The target is a DUF2384 domain-containing protein from Marinobacter.

Target sequence: MTEIKVTCQKLASRISEKLELSADEQYQLFSAASQGIDRDSGGRGLDQIKVSYVLGILIAVYICFSDPKRAVQHLRRPNSDFPFDGRSPLDLMMTGTEGLRLTRKYFDEKAQPLGKDDPVYKWALNSILSD

Starting antibody Fv, numbered sequentially along each chain: VH: QVQLQQPGAELVRPGASVKLSCKASGYTFTDALMNWFKQRPDQGLEWIGRIDPANGNTHYNQKFKDKAILTVDRSSSTAYMQLSSLTSEDSAVYYCTRRSSSEESGSAFAYWGQGTSVTVSS VL: DVVMTQTPLSLPVSLGDQASISCRSSQTLSDGITDNSLHWYLQKPGQSPKLLIYKASNRASGVPDRFSGSGSGTDFTLKISRVEAEDLGVYFCSQFFEDPYTFGGGTKLEIK

The predicted pose of the binder on its target:
């Protein structure tokens, strides 16, 4: 049976919709900084590592709140905890791959560790990918 | 050790623009957001906005989005705020400030410039 | 915008008195993941604000233990157990939970 295939571009588009990202935010979150990371020079230079981090973070934060709207609000709100120190999680994520890594670690520690077969994990992933 | 240096005063004419500076030292400039506040005499502080020196990203109080432009010069560790179309209502003290680390003071604003007094006068 | 309401606006005291300042926010200042983002400042004439209490109840470095903060949700209190001359000035509560950051209108602590 044909598996559902999700391209890096389609995944970035779905995430951008769920987070209501502006064009500048999309560029900061997903663009390849050196051009050489993305072999496509047509203005859609996506960094696959950054897209993967953002997906993982969004899954974790959906699990933490069990409500996509509260999850998105949290990501945009200033956060006083380490590593944010007053940046919102989204703002730290937009600083680069290290900001993404630190943000992922933070939410992984807050969320229950769940396997990909767990119903809550599937719910989070399906919520991000649908519509 | 963290220091934010602001000029003490600026005298400007109505309708003009002014560019206020905030020179940071004692920390890695790109590690912390720079925030700006306005205070008129006998009034509380109003948040103008913040800029992330790592990438230039800004967030503004909607009240000030057409009044203020925040920028940074990473090579000189200096943050700037340009105020445009000045009126007497823009006469105030303007502070730059940054948050502490979460371990130090819970990421509250612990580090303040001494403020620049802007007077708009004909 | 989160509205921060302080009472009283002016608080005349004698030295050695206990002082109490109330701050009420128009919404809760936490979301179950992060702590309260409610902070207290003292500003003396001609000076920058000085942080006194962060996250509702924690004293900043160098702040005497006669200052204490309490509260959660939407109601917060700053107390000074024995007012000294150096405590005079304007006290502000503030929230940094949600943009735009907002301050209370201030409470002037002054001698009777």
């Amino acid at each position: 049976m044909t598996e559902i295939k999700v391209t890096c571009q389609k995944l970035a588009s779905r995430i951008s919709e769920k987070l209501e990202l502006s064009a500048d935010e999309q560029y900061q979150l997903f663009s390849a900084a050196s051009q050489g990371i993305d072999r496509d020079s047509g203005g859609r230079g996506l960094d696959q590592i950054k897209v993967s981090y953002v997906l993982g973070i969004l899954i974790a934060v959906y699990i933490c709140f069990s409500d996509p709207k509260r999850a998105v609000q949290h990501l945009r709100r200033p956060n006083s905890d380490f590593p944010f120190d007053g940046r919102s999680p989204l703002d730290l994520m937009m600083t680069g791959t290290e900001g993404l890594r630190l943000t992922r670690k933070y939410f992984d520690e807050k969320a229950q560790p769940l396997g990909k077969d767990d119903p809550v994990y599937k719910w989070a992933l399906n919520s991000i990918l649908s519509d | 050790q963290v220091q934010l240096q602001q000029p003490g005063a600026e005298l400007v004419r109505p309708g003009a623009s002014v560019k206020l500076s905030c020179k940071a030292s004692g920390y890695t400039f790109t590690d912390a957001l720079m925030n700006w506040f306005k205070q008129r005499p006998d009034q509380g502080l109003e948040w103008i906005g913040r800029i992330d020196p790592a990438n230039g990203n800004t967030h503004y109080n909607q009240k000030f989005k057409d009044k203020a432009i925040l920028t940074v010069d990473r090579s000189s560790s200096t943050a700037y705020m340009q105020l445009s179309s000045l009126t007497s209502e823009d006469s105030a003290v303007y502070y730059c400030t940054r948050r502490s680390s979460s371990e130090e003071s819970g990421s509250a604003f612990a580090y303040w410039g001494q403020g620049t007094s802007v007077t708009v006068s004909s | 915008d989160v509205v921060m309401t302080q009472t009283p606006l002016s608080l005349p005291v004698s030295l050695g008195d206990q002082a109490s300042i109330s701050c009420r926010s128009s919404q809760t200042l936490s979301d179950g993941i992060t702590d309260n983002s409610l902070h207290w400042y003292l500003q003396k004439p001609g000076q920058s604000p000085k942080l006194l209490i962060y996250k509702a109840s924690n004293r900043a470095s160098g702040v005497p233990d006669r200052f204490s903060g309490s509260g959660s949700g939407t109601d917060f209190t700053l107390k000074i157990s024995r007012v000294e001359a150096e405590d005079l000035g304007v006290y502000f509560c503030s929230q940094f939970f949600e943009d735009p950051y907002t301050f209370g209108g201030g409470t002037k602590l002054e001698i009777k």

Every structure and binding effect described here is computed, not measured.

The first mutant changes VH threonine 30 to alanine and VH leucine 33 to tyrosine. Its predicted binding trails that of the starting design. VH Leu33 rests against the target's Arg87, whereas the tyrosine also reaches Gly86 and hydrogen bonds to Asp91 and the Ser88 backbone. The backbone of VH Ala30 adds a bond to Arg87. These extra contacts don't explain the decline, so the start remains the current lead.

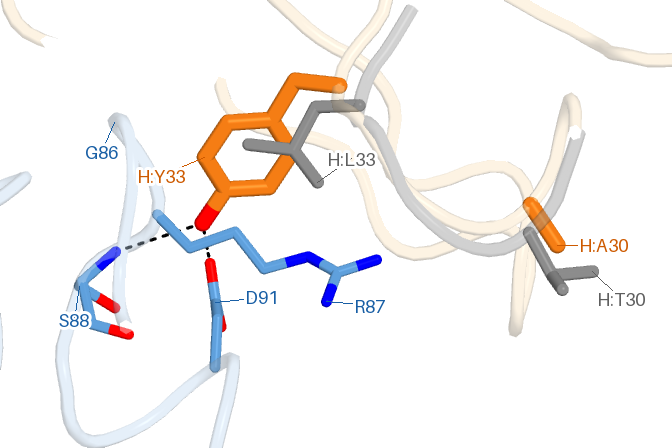
VH Tyr33 and Ala30 near the target's Gly86, Arg87, Ser88 and Asp91, with old side chains gray, new ones orange and target residues blue. Throughout, dashed lines are the polar contacts of just the one model drawn; some don't hold up in repeat predictions, and the text doesn't count them.

Changing VH serine 102 to aspartate and VL phenylalanine 97 to methionine makes for a far worse binder in the prediction. VH Ser102 hydrogen bonds to the target's Asp85 and Phe82 backbone, and VL Phe97 lies against Arg77. The mutant has no reliable placement, though an aspartate beside the target's Asp81 and Asp85 would plausibly be repelled.

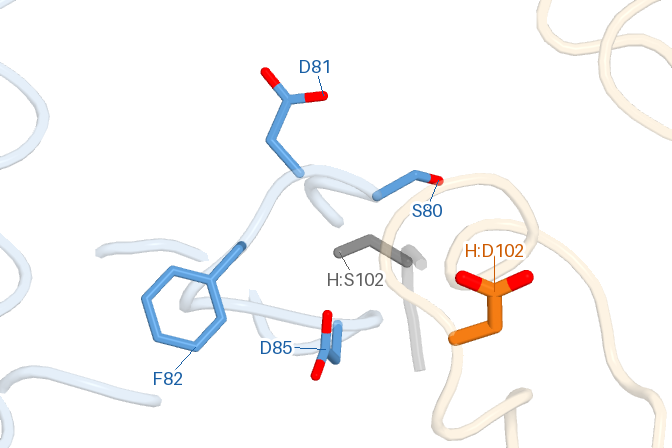
VH serine 102 to aspartate, overlaid on the earlier pose by the target's Asp81, Phe82 and Asp85.

Carrying VH leucine 33 to glutamate and VH serine 107 to arginine, the binder is expected to attach much less firmly. The leucine touches the target's Arg87 and the serine sits against Ser80 and Asp85. Both new charges look complementary on paper, yet no dependable complex emerges. Arginine may be too bulky here.

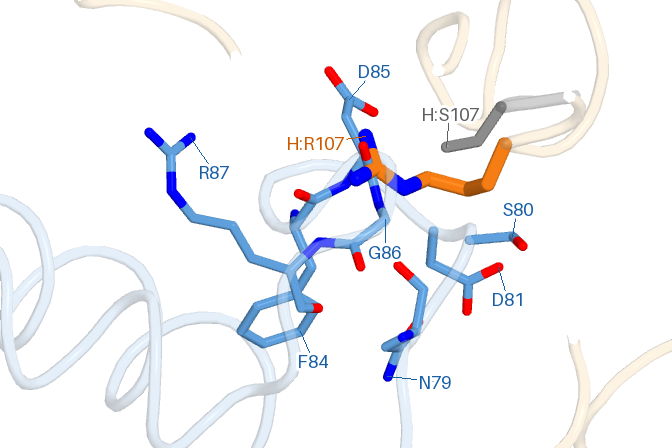
VH serine 107 to arginine, overlaid on the earlier pose by the target's Ser80, Asp81 and Asp85.

Substituting VH aspartate 52 to tyrosine and VL aspartate 31 to glutamate sharply reduces predicted affinity. VH Asp52 forms a salt bridge with the target's Arg87, which tyrosine cannot do. VL Asp31 pairs with Arg77 and hydrogen bonds to His74 and Arg70. The mutant's position is uncertain, and either mutation could be responsible.

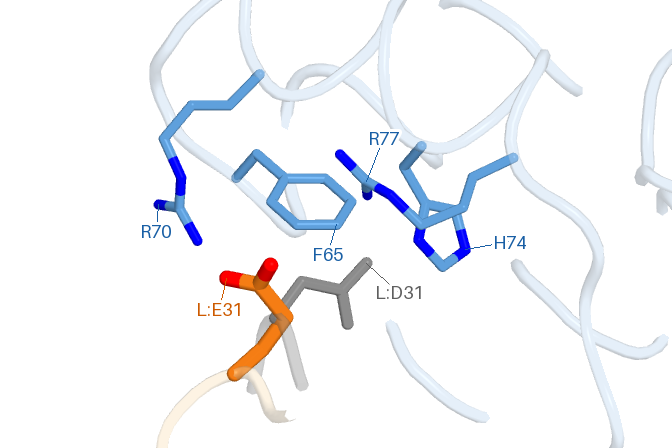
VL aspartate 31 to glutamate, overlaid on the earlier pose by the target's Phe65, Arg70, His74 and Arg77.

According to the prediction, VH serine 102 to asparagine with VL aspartate 31 to glutamate makes the binder far worse at holding the target. Again the model cannot settle on a complex. Both mutations keep a polar group but enlarge the side chain, perhaps upsetting the serine's bonds to the target's Asp85 or the aspartate's to His74 and Arg77.

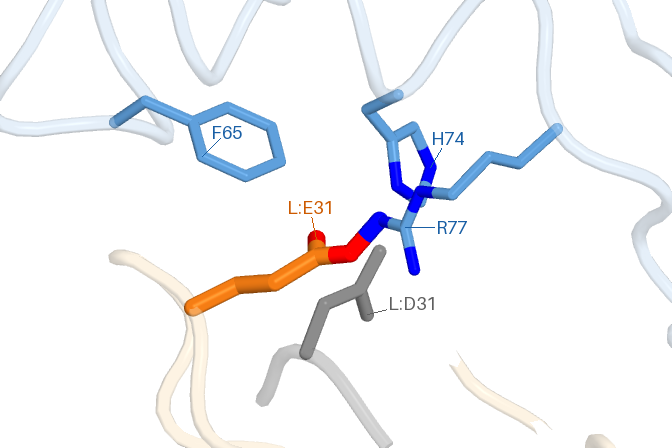
VL aspartate 31 to glutamate beside the target's Phe65, His74 and Arg77.

When you put VL glycine 32 to proline and VL threonine 34 to glutamine into the binder, predicted affinity rises. In CDR-L1, the glycine has no stable contact and the threonine only grazes the target. Now the proline leans on the target's Phe65, and the longer glutamine hydrogen bonds to Arg77 and Asn79. The binder also shifts: VH Ser102 loses bonds to Phe82 and Asp85, while the VH Leu33 backbone gains one to Asp85 and VH Arg50 gains one to the Gly86 backbone. This mutant becomes the current lead.

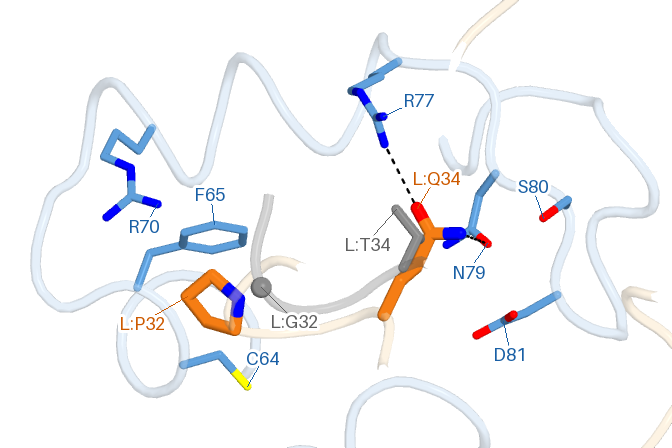
VL glycine 32 to proline and threonine 34 to glutamine near the target's Phe65, Arg70, Arg77 and Asn79.

With VH arginine 50 to serine and VH serine 107 to valine, modelled binding falls short of the current lead's. The valine stays against the target's Ser80 and adds a backbone bond to it, but VH Ser50 seems too short to reach Gly86. VH Leu33 also lets go of Asp85, and VH Glu103 loses its salt bridge with the target's Lys105.

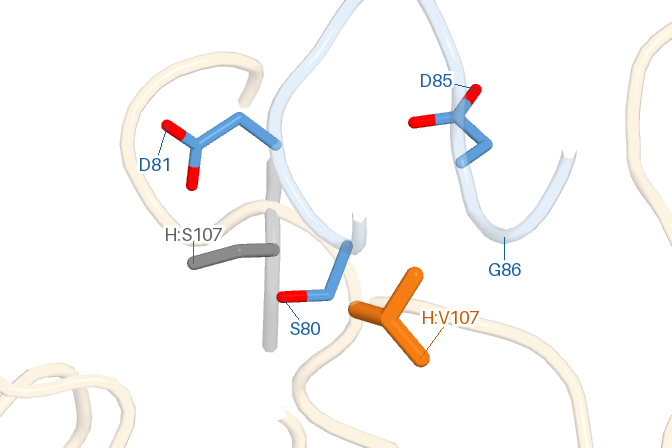
VH serine 107 to valine beside the target's Ser80, Asp81, Asp85 and Gly86.

The forecast for VL aspartate 31 to threonine plus VL phenylalanine 97 to tyrosine is much weaker binding. The threonine trades a hydrogen bond with the target's His74 for contact with Phe65. The tyrosine still lies against Arg77 but lacks the phenylalanine's backbone bond to it, and VL Gln34 loses its bond there too. A looser hold on Arg77 may contribute.

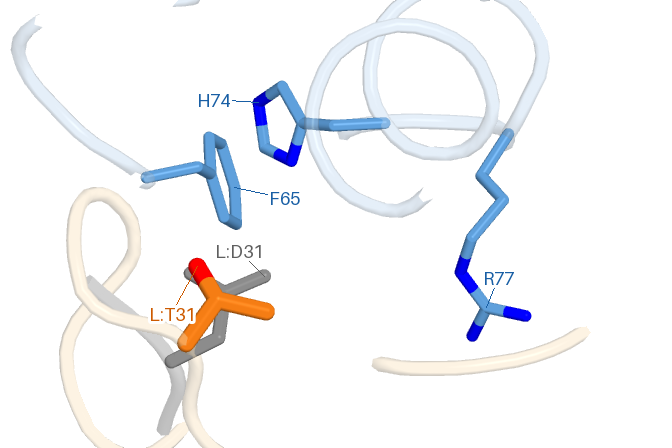
VL aspartate 31 to threonine beside the target's Phe65, His74 and Arg77.

Carrying VH aspartate 31 to glutamate and VL aspartate 31 to asparagine, the binder is predicted to attach more firmly. Neither residue at VH 31 makes steady contact, and VL Asn31 merely brushes the target's His74 and Arg77, giving up the aspartate's bond to His74. The contacts don't account for the gain, but they suggest that a charge at VL 31 is dispensable. Both mutations join the current lead.

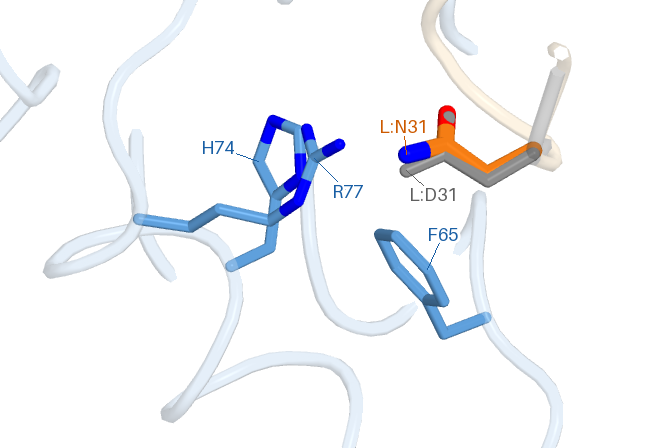
VL aspartate 31 to asparagine beside the target's Phe65, His74 and Arg77.

The pair VH glutamate 103 to serine and VL glutamine 34 to threonine greatly reduces computed affinity. VH Glu103 lies against the target's Phe82 and pairs with Lys105, and serine does neither. Restoring VL Thr34 removes the hydrogen bonds to Arg77 and Asn79. Both positions appear to need a longer polar side chain, though their effects can't be separated.

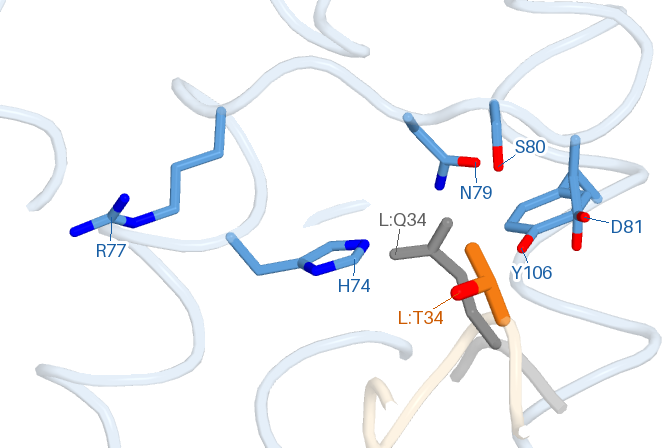
VL glutamine 34 to threonine near the target's Arg77, Asn79, Asp81 and Tyr106.

In the prediction, VL asparagine 31 to valine with VL phenylalanine 97 to tyrosine leaves the binder far worse at holding the target. Both original residues border the target's Arg77, and the mutant has no trustworthy pose. As in the earlier VL Tyr97 mutant, a beta-branched residue occupies VL 31, so either the branching or the added hydroxyl could be the problem.

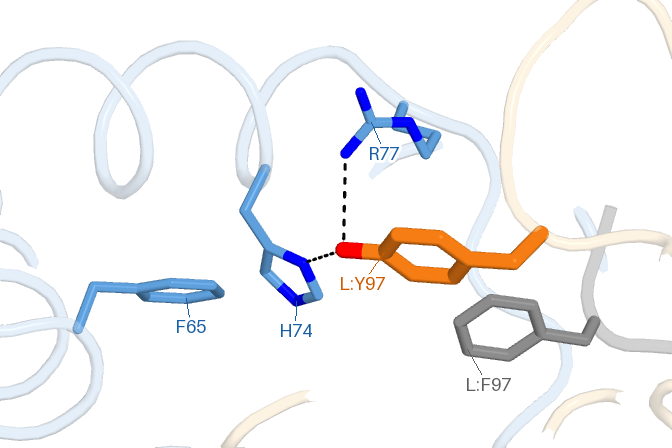
VL phenylalanine 97 to tyrosine, shown with the target's Phe65, His74 and Arg77.

Introduce VH leucine 33 to lysine and VH aspartate 52 to asparagine, and predicted affinity falls steeply. Both original residues contact the target's Arg87. The mutant docks differently, with the lysine on the target's Glu17 and the asparagine on Glu20. Adding a positive charge and removing a negative one probably makes Arg87 an unwelcome neighbor.

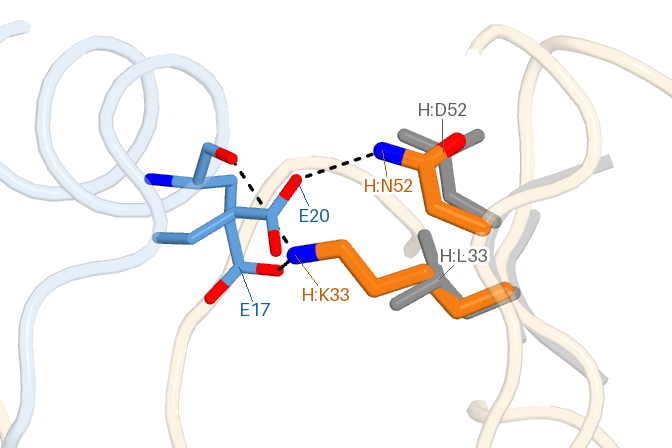
VH Lys33 and Asn52 by the target's Glu17 and Glu20, with the earlier binder overlaid on the mutant's pose.

Predicted binding by the mutant with VH alanine 32 to arginine and VL aspartate 35 to proline surpasses that of the current lead. The arginine, like the alanine, only skims the target, and VL 35 has no steady contact either way. Elsewhere, VH Arg99 leaves the target's Phe82 and hydrogen bonds to Ser80, while the links from VH Asp52 to Arg87 and VL Gln34 to Arg77 disappear. The benefit may be indirect, through loop shape or overall charge. This mutant is now the current lead.

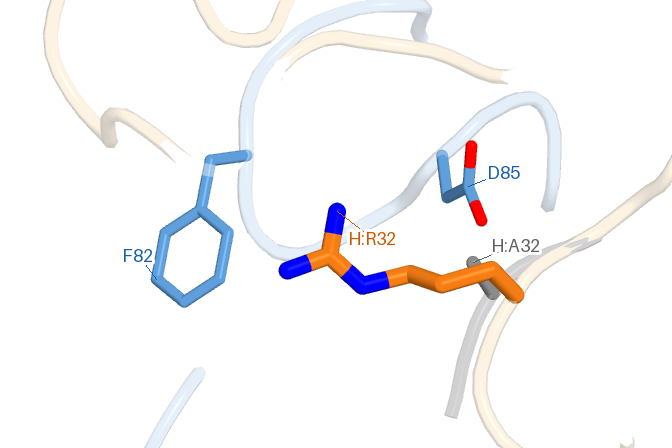
VH alanine 32 to arginine near the target's Phe82 and Asp85.

VH aspartate 52 to asparagine together with VL phenylalanine 96 to arginine is expected to bind far worse. VH Asp52 now only brushes the target's Arg87, while the VL Phe96 backbone bonds to Ser80. No convincing complex forms. Arginine could make the same backbone bond, but losing the aromatic ring might unsettle CDR-L3.

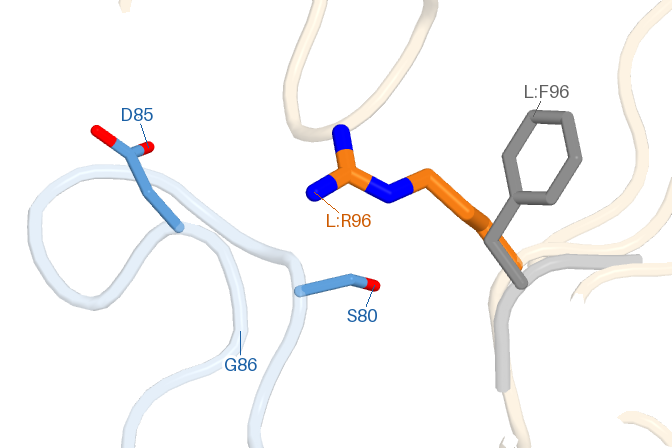
VL phenylalanine 96 to arginine near the target's Ser80, Asp85 and Gly86.

With VH arginine 50 to tyrosine and VH glycine 106 to leucine, the modelled binder attaches less firmly. The tyrosine loses the bond to the target's Gly86 backbone. The leucine fits against Asp81 and Phe82, where glycine makes little contact, but VH Glu103 parts from Lys105 and VH Arg99 from the Ser80 backbone. The added bulk may displace its CDR-H3 neighbors.

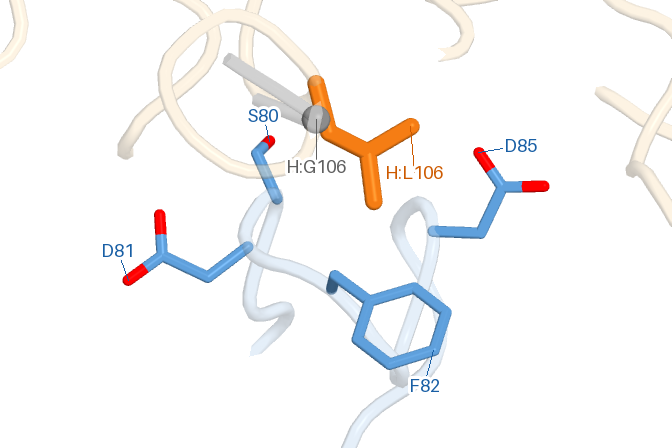
VH glycine 106 to leucine beside the target's Ser80, Asp81, Phe82 and Asp85.

Combining VH leucine 33 to lysine with VH arginine 50 to phenylalanine reduces predicted affinity. The lysine gains a salt bridge with the target's Asp85 but sits close to the like-charged Arg87. Phenylalanine's ring cannot replace the bond to Gly86, and VH Arg99 loses its bonds to the Ser80 and Asp85 backbone.

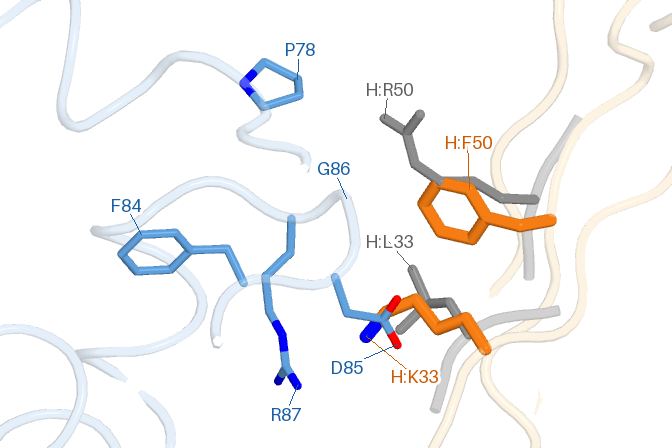
VH leucine 33 to lysine and arginine 50 to phenylalanine near the target's Asp85, Gly86 and Arg87.

According to the prediction, VH arginine 50 to glutamine and VH glycine 106 to lysine weaken the hold on the target. Glutamine keeps the bond to the target's Gly86, so that bond alone isn't enough. The lysine lies against Phe82 and, as with leucine there, the bridge from VH Glu103 to Lys105 is lost.

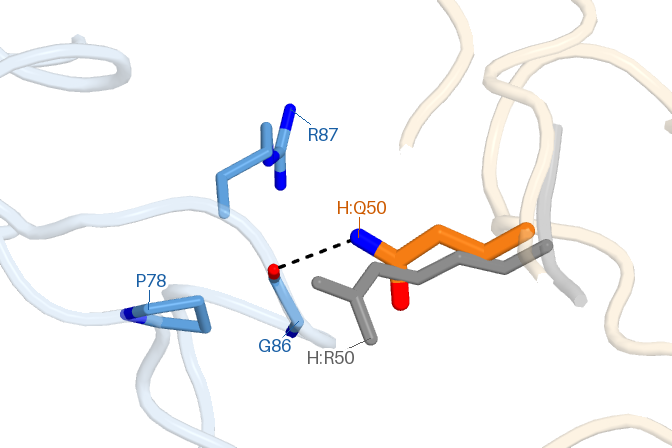
VH arginine 50 to glutamine near the target's Pro78, Gly86 and Arg87.

The best design overall is therefore the current lead, with VH Glu31 and Arg32 and VL Asn31, Pro32, Gln34 and Pro35. Its interface is modelled with confidence, and its predicted binding is far better than the start's.

Final sequence: VH: QVQLQQPGAELVRPGASVKLSCKASGYTFTERLMNWFKQRPDQGLEWIGRIDPANGNTHYNQKFKDKAILTVDRSSSTAYMQLSSLTSEDSAVYYCTRRSSSEESGSAFAYWGQGTSVTVSS VL: DVVMTQTPLSLPVSLGDQASISCRSSQTLSNPIQPNSLHWYLQKPGQSPKLLIYKASNRASGVPDRFSGSGSGTDFTLKISRVEAEDLGVYFCSQFFEDPYTFGGGTKLEIK

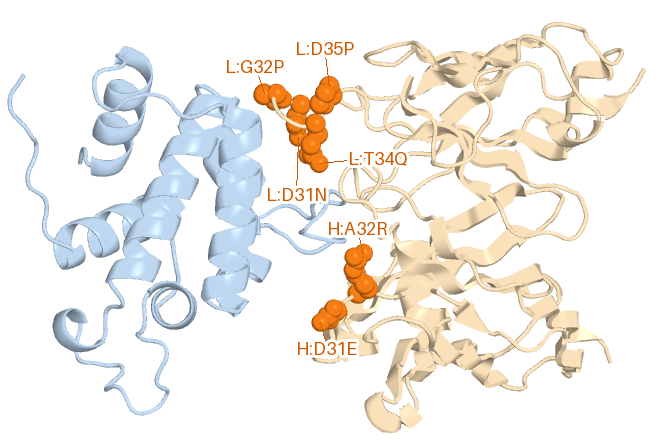
The final complex, with the target pale blue, the binder pale orange and side chains that differ from the start as orange spheres.

For this target, the predictions favor a nonpolar grip on the helices and polar contacts along the loop from Arg77 to Arg87. On the helices, VL Ile33 nestles among the target's Cys64, Phe65, His74, Tyr106, Phe107 and Lys110, with VL Pro32 and Asn31 against Phe65. Along the loop, VL Gln34 hydrogen bonds to Asn79, VL Lys55 pairs with Asp81, and the VL Phe96 backbone meets Ser80. VH Arg99 holds Ser80 and Asp85, VH Arg50 reaches the Gly86 backbone, and uncharged VH Leu33 lies between Asp85 and Arg87. Acidic VH Glu103 adds the bridge to Lys105.

The predictions also favor keeping VH 102, 106 and 107 small, and retaining VH Asp52 and VL Phe96 and Phe97. They argue against charge or extra bulk at VH 33, replacing VH Arg50, and shortening VH Glu103 or VL Gln34. Since every mutation came with a partner, these preferences are inferred from pairs, and extra contacts alone are no promise of better predicted binding.